# Substitutions in a minibinder for N-acetylglutamate synthase

The starting design is an 83-residue minibinder that rests helices, a strand and loops against N-acetylglutamate synthase from Rhodobacterales. All structures and outcomes here are computed predictions, untested by experiment.

Target: MSAAPGLTVAEAIDAADLDAVRDLCREYRAFLAALPAPDCDAVLHGYAPPVFDRLLDTLAQDHARPRGCLKLARQNGKPVGCGMARTLTPGVAEIKRLYVRPAARGTGTGRALMTALIDTCRTDGFARIVMDTGKPMAPAARLYLSLGFRTRGPYHDLPPDVAARMVFFEMDL

Starting design: SEERTERFIAAVDASPDLTDVDRAFFRIFIPAYFDGYPFVLAGPFLDRNDPDDREFLRYVAALAELLERETGISGRVAINAFD

Backbone model:
Amino acid sequence: MSAAPGLTVAEAIDAADLDAVRDLCREYRAFLAALPAPDCDAVLHGYAPPVFDRLLDTLAQDHARPRGCLKLARQNGKPVGCGMARTLTPGVAEIKRLYVRPAARGTGTGRALMTALIDTCRTDGFARIVMDTGKPMAPAARLYLSLGFRTRGPYHDLPPDVAARMVFFEMDL
Amino acid sequence: SEERTERFIAAVDASPDLTDVDRAFFRIFIPAYFDGYPFVLAGPFLDRNDPDDREFLRYVAALAELLERETGISGRVAINAFD
Repeated sequence: MSAAPGLTVAEAIDAADLDAVRDLCREYRAFLAALPAPDCDAVLHGYAPPVFDRLLDTLAQDHARPRGCLKLARQNGKPVGCGMARTLTPGVAEIKRLYVRPAARGTGTGRALMTALIDTCRTDGFARIVMDTGKPMAPAARLYLSLGFRTRGPYHDLPPDVAARMVFFEMDL
Repeated sequence: SEERTERFIAAVDASPDLTDVDRAFFRIFIPAYFDGYPFVLAGPFLDRNDPDDREFLRYVAALAELLERETGISGRVAINAFD
């Protein structure tokens, strides 16, 4: 199956690309914050405003090839989604902040972003990808499973009440 | 409702018409539903032109509706993937 006409996914490189990714990350955080409590608190774990602002400031460095990657989706030239990966441990990449704007719903943008992230991680020599999602976003899991991810236990230290509200995935490359 | 969760999972596991991917998904979705997580925003990850994605959405909506009728639990299932 192909992505919608006019849809492109590329590495976010120049200042305009990085600014677009920052805006998408802010929208993603706002979306998470709007979930009902206590799920909003769980999925926002690690995204306190000062920490989140520093994350946005250092996106390019933290996700530079080949130890990471940063993807921007555009539809007819307009930013509509993003996703990124970084080295978690040697040989293992973690995908984070996969987000698609409402305007790009139903266009295959999430699949295109994930495919680009997986392909780049494979090219850059990673052996495995891990990721997580909050249970309120569990329907996205169908996409991950169709791409070859499988469920697993937690891969990082989280409070038990936070971890209980998440689903964890991994994929061998 | 742990017993009911297990019954629904067993029925999904026994269905000859589901793919392994769909079974794996329902093993996530059904417990989440009984834990109060019927929030579904599938649209960002789907393609309206992919018939498998369209069929999947029909399946999830039908299952969520059945779960709501069978359990008496008022779900907040909102799947609006297409215009």

The binder's second helix lies across the target's Ala138–Ser146 helix and nearby strand residues. Its Gly43–Arg48 loop follows the target backbone around Gly106, while Asp22 and Asp53 pair with target Arg142. Each candidate is made from, and compared with, the best design so far, called the template. Residues belong to the binder unless marked as the target's.

## R48Q/P51S

Q: What follows from glutamine at loop position 48 and serine in the third helix?

A: Predicted binding is greatly reduced. Arg48 hydrogen-bonds to the backbone of target Arg105 and Gly106, whereas Gln48 holds no lasting contact. Position 51 hardly engages either way, so the lost bonds are the likelier cause.

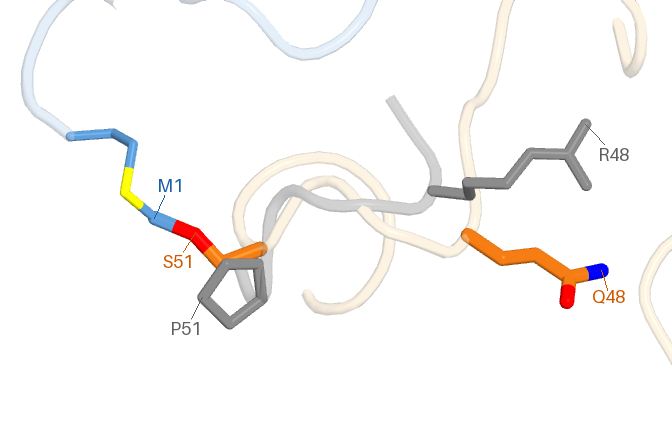
R48Q/P51S near target Met1, with old side chains gray, new ones orange and the target blue. The close-ups each come from a single predicted structure, whose polar contacts are dashed; the text follows the consensus of the predictions, so the two can differ.

## D35E/V40N

Q: How do a longer acid in the second helix and a polar strand residue fare?

A: They are expected to enhance affinity, and this candidate becomes the template. Glu35 forms a salt bridge to target Lys135 that the shorter Asp35 lacks, while position 40 only grazes the target before and after. The bridge may explain the gain, though neither substitution is tested alone.

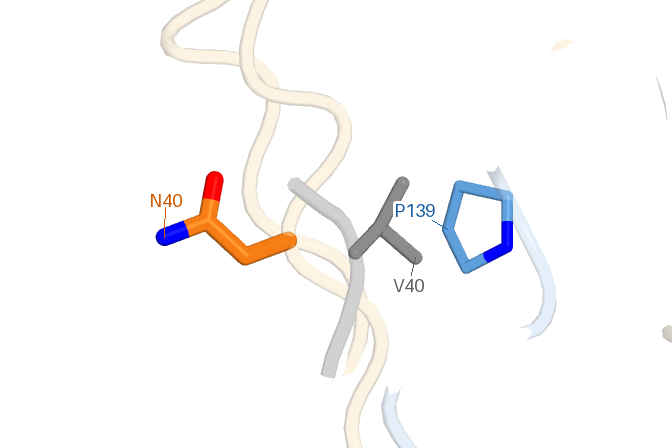
V40N beside target Pro139.

## F25M

Q: Can methionine stand in for this second-helix phenylalanine?

A: The swap is expected to hurt badly. Phe25 lies against target Pro139, Ala141 and Arg142. Met25 still reaches that helix, but a flexible chain probably supports it less well than a flat ring. Pro44 also loses its backbone bond to target Gly110.

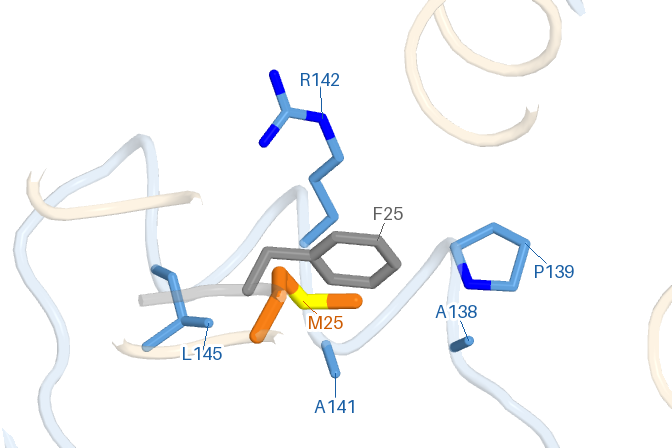
F25M with target Ala138, Pro139, Ala141, Arg142 and Leu145.

## Y37Q/R48D

Q: What happens when two large loop residues become glutamine and aspartate?

A: Expected affinity falls sharply. Gln37 keeps a hydrogen bond to target Arg165 but loses the ring's packing against target Asp39, Lys135 and Pro136. Asp48 retains the backbone bond to target Gly106 but not the bond to target Arg105. Either loss could matter.

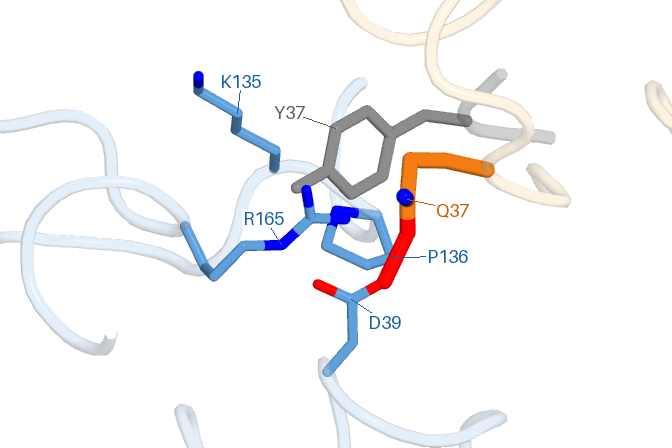
Y37Q among target Asp39, Lys135, Pro136 and Arg165.

## F39L

Q: What does a smaller hydrophobic residue do on the strand?

A: Predicted binding is improved, so Leu39 joins the template. Phe39 touches target Ala138 and Pro139, and leucine only the proline. These contacts do not explain the gain.

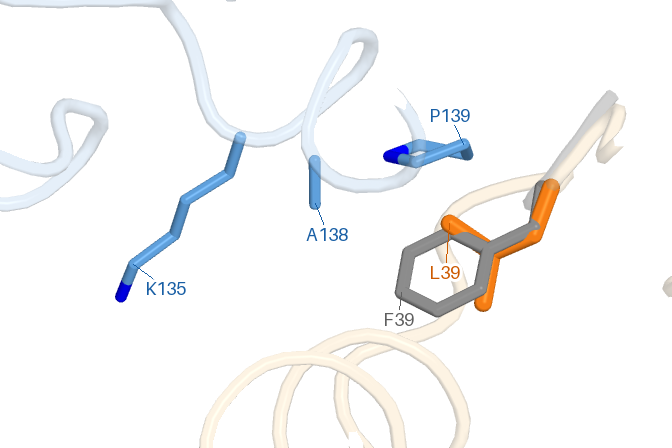
F39L near target Lys135, Ala138 and Pro139.

## I28L/E35I

Q: How does the second helix take an isomer at 28 and a nonpolar residue at 35?

A: The pair is expected to reduce affinity severely. In the template, Ile28 meets target Thr151, Val167 and Phe169, and Glu35 pairs with target Lys135. Isoleucine cannot form that salt bridge, but the candidate cannot be placed reliably, leaving the cause uncertain.

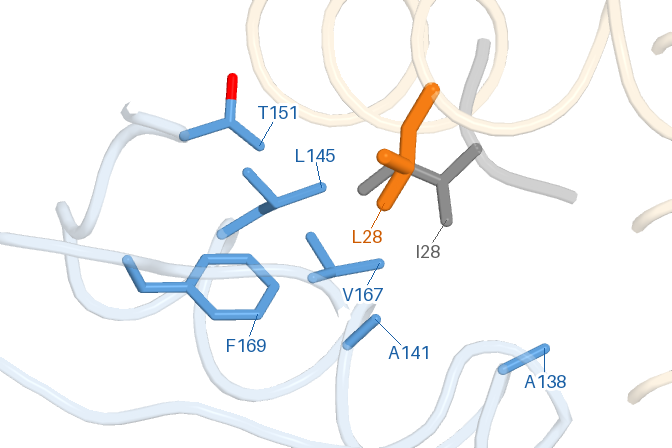
I28L with target Leu145, Thr151, Val167 and Phe169.

## A24W/I28H

Q: What comes of tryptophan and histidine on neighbouring helical turns?

A: Predicted binding is much reduced. Ala24 touches only target Leu145, but Trp24 spreads onto the target patch Ile28 occupied: Thr151, Val167 and Phe169. His28 merely brushes target Ala138, and the Glu35 salt bridge disappears. Added bulk apparently cannot replace isoleucine's fit on this largely nonpolar surface.

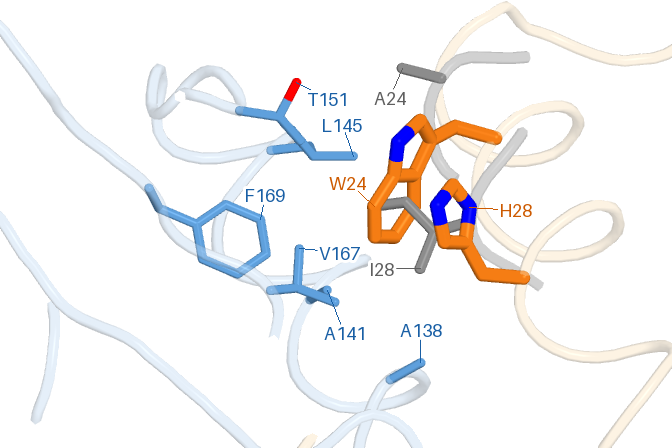
A24W/I28H with target Ala138, Leu145, Thr151, Val167 and Phe169.

## A32Q

Q: Does a longer side chain at helix position 32 matter?

A: Predicted binding is essentially unchanged, and the template keeps alanine. Gln32 reaches target Lys135, which Ala32 does not, but losses elsewhere, including Ile28's contact with target Val167, may offset this.

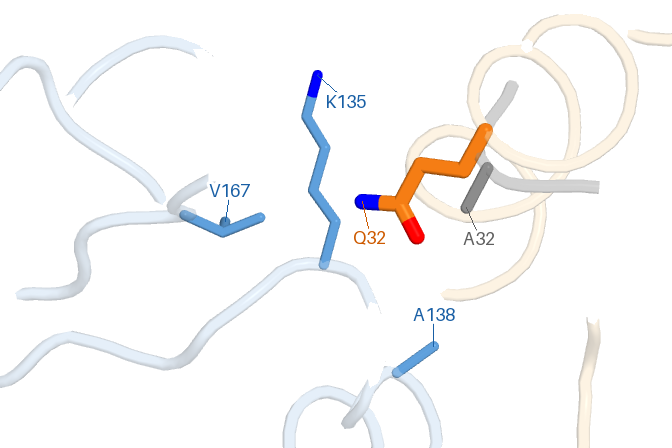
A32Q near target Lys135, Ala138 and Val167.

## D47Q/F56Q

Q: What is the effect of glutamine in both the loop and the third helix?

A: It is expected to hurt greatly. Asp47 rests on target Thr107 and Gly108, and Phe56 on target Arg142, whose flat charged group suits an aromatic neighbour. No dependable placement emerges for the candidate, so its new contacts are unknown.

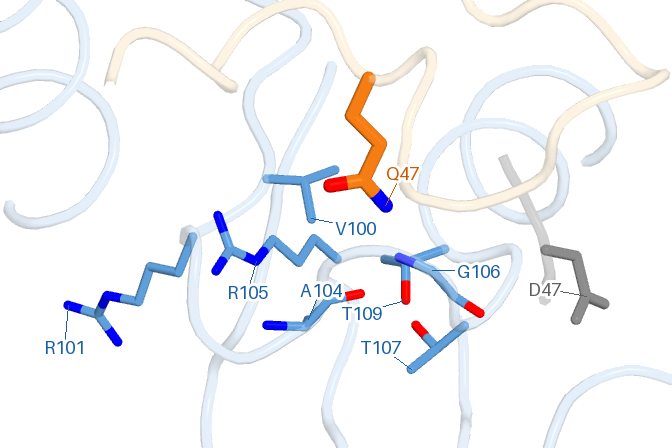
D47Q overlaid on the template's pose, near target Arg105, Gly106 and Thr107.

## P44Q/F45M

Q: What if two loop rings give way to flexible chains?

A: Predicted binding is reduced. Pro44 touches target Val100 and bonds to the target backbone at Gly110; Gln44 does neither. Phe45 nestles against target Ala140 and Leu143, whereas Met45 meets target Phe31 and Leu35, suggesting that the loop has lost its seat.

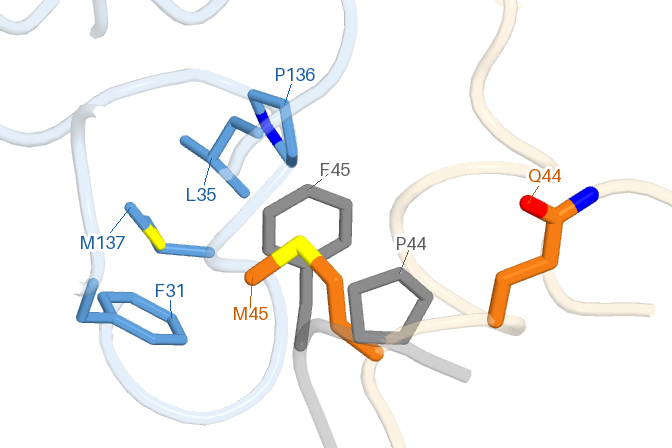
P44Q/F45M in the candidate's pose, with target Phe31, Leu35, Pro136 and Met137.

## Y37R/P44N

Q: How do arginine and asparagine perform at these loop positions?

A: They are expected to reduce affinity. Arg37 gains a salt bridge to target Asp39 but sits near positively charged target Arg165, tyrosine's former hydrogen-bond partner. Asn44 bonds to the target backbone at Val100 instead of Gly110. Repulsion or a looser loop may outweigh the new bonds.

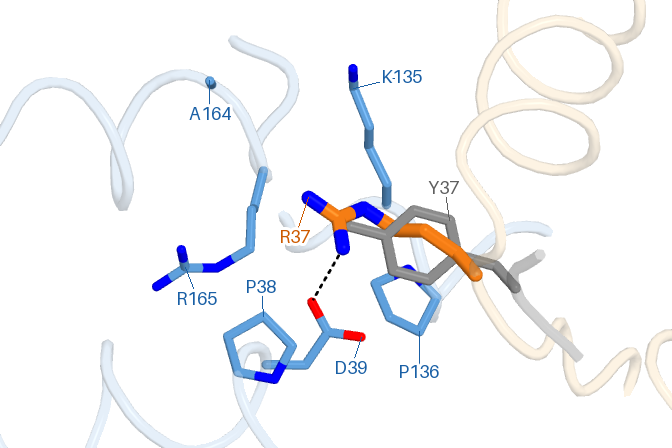
Y37R among target Asp39, Lys135, Pro136 and Arg165.

## N40L/G43E

Q: What do leucine on the strand and glutamate in the loop bring?

A: Together they are expected to hurt. Unlike the peripheral Asn40, Leu40 engages target Phe31 and Pro136. Glu43 bonds to target Ala140, replacing glycine's backbone bond to target Gly106. The new partners suggest a shifted, less favorable arrangement.

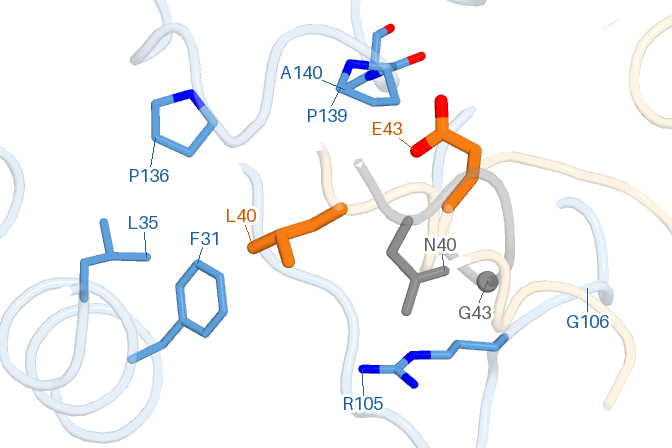
N40L/G43E with target Phe31, Gly106, Pro136 and Ala140.

## V21E/P44L

Q: How does an acid in the second helix combine with leucine in the loop?

A: Predicted binding drops steeply. Val21 touches target Leu145 and Ser146, while Glu21 keeps only the leucine, a poor partner for a charge. Leu44 still meets target Val100 but lacks the backbone bond to target Gly110. Both may contribute.

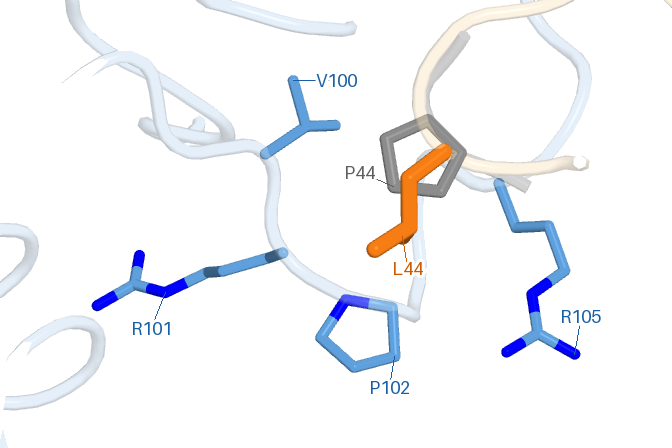
P44L beside target Val100, Arg101, Pro102 and Arg105.

## L39K

Q: Does lysine suit this strand position?

A: It is expected to reduce affinity considerably. Leu39 rests on target Pro139, but Lys39 finds no stable partner, and Leu46 and Arg48 each lose a hydrogen bond. The proline ring seems to need a nonpolar neighbour.

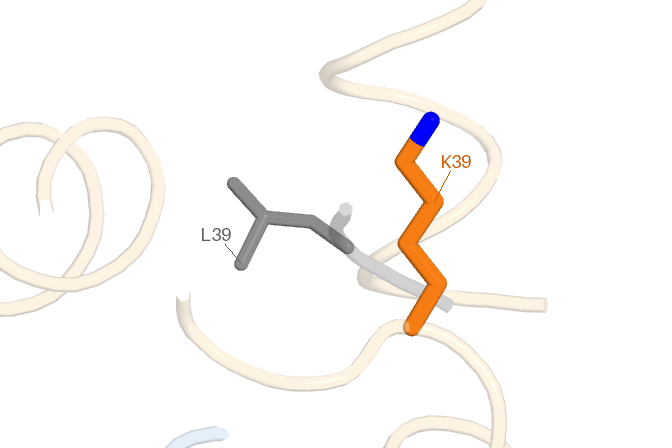
L39K, with the template overlaid on the candidate's pose.

## L39F/L41F

Q: What results from two phenylalanines on the strand?

A: They are expected to help, and both enter the template. Like the leucines, both touch target Pro139, and Phe39 adds target Ala138. Since the earlier Phe39 template differs only at 41, the gain points to Phe41, perhaps because its ring covers the proline better.

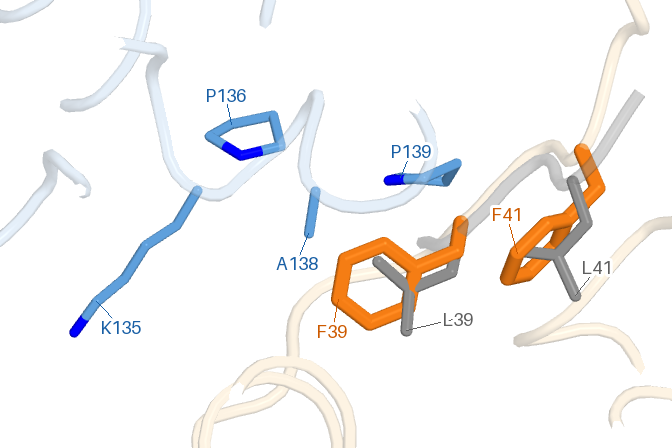
L39F/L41F with target Lys135, Pro136, Ala138 and Pro139.

## F41W/A42L

Q: What does more bulk do where the strand meets the loop?

A: Predicted binding is reduced. Trp41 leaves target Pro139 for target Phe31 and Met137. Leu42 takes over the proline, whereas Ala42 only skims target Arg105. The larger pair probably displaces the strand.

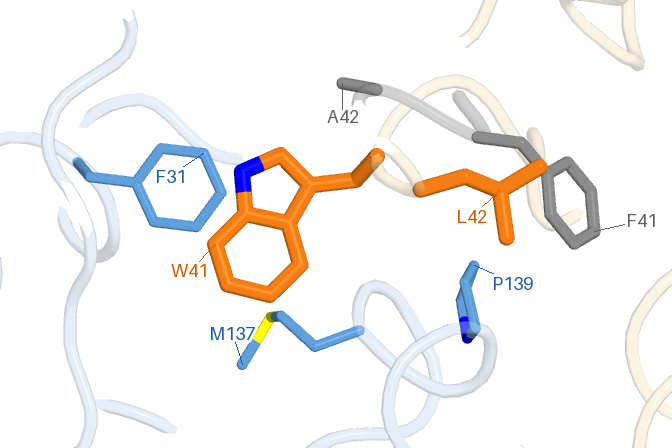
F41W/A42L in the candidate's pose, with target Phe31, Met137 and Pro139.

## D35E/V40N/L41F

The best design is the L39F/L41F candidate. Position 39 is back to phenylalanine, leaving D35E/V40N/L41F as the net change, and predicted binding is greatly improved over the start.

Final design: SEERTERFIAAVDASPDLTDVDRAFFRIFIPAYFEGYPFNFAGPFLDRNDPDDREFLRYVAALAELLERETGISGRVAINAFD

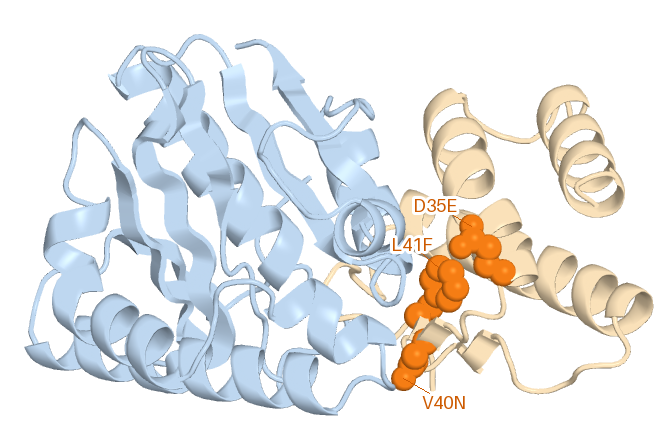
The final complex, with the target pale blue, the binder pale orange and the D35E/V40N/L41F side chains as orange spheres.

The predictions favor a nonpolar face on the second helix: Val21 and a small Ala24 at target Leu145, aromatic Phe25 on the same target helix, and Ile28 at target Val167 and Phe169. Target Pro139 is best served by hydrophobic residues at 39 and 41, with phenylalanine at 41. Glu35 reaches target Lys135, and Tyr37 combines packing with hydrogen bonding. Phe56 and the unvaried Asp22 and Asp53 surround target Arg142.

In the loop, the predictions favor keeping Gly43, Pro44, Asp47 and Arg48 along the target backbone, with Phe45 as a hydrophobic anchor, although this evidence comes from paired substitutions. They disfavor charge on nonpolar patches, a flexible chain in place of Phe25, and bulk that gains contacts by displacing existing ones.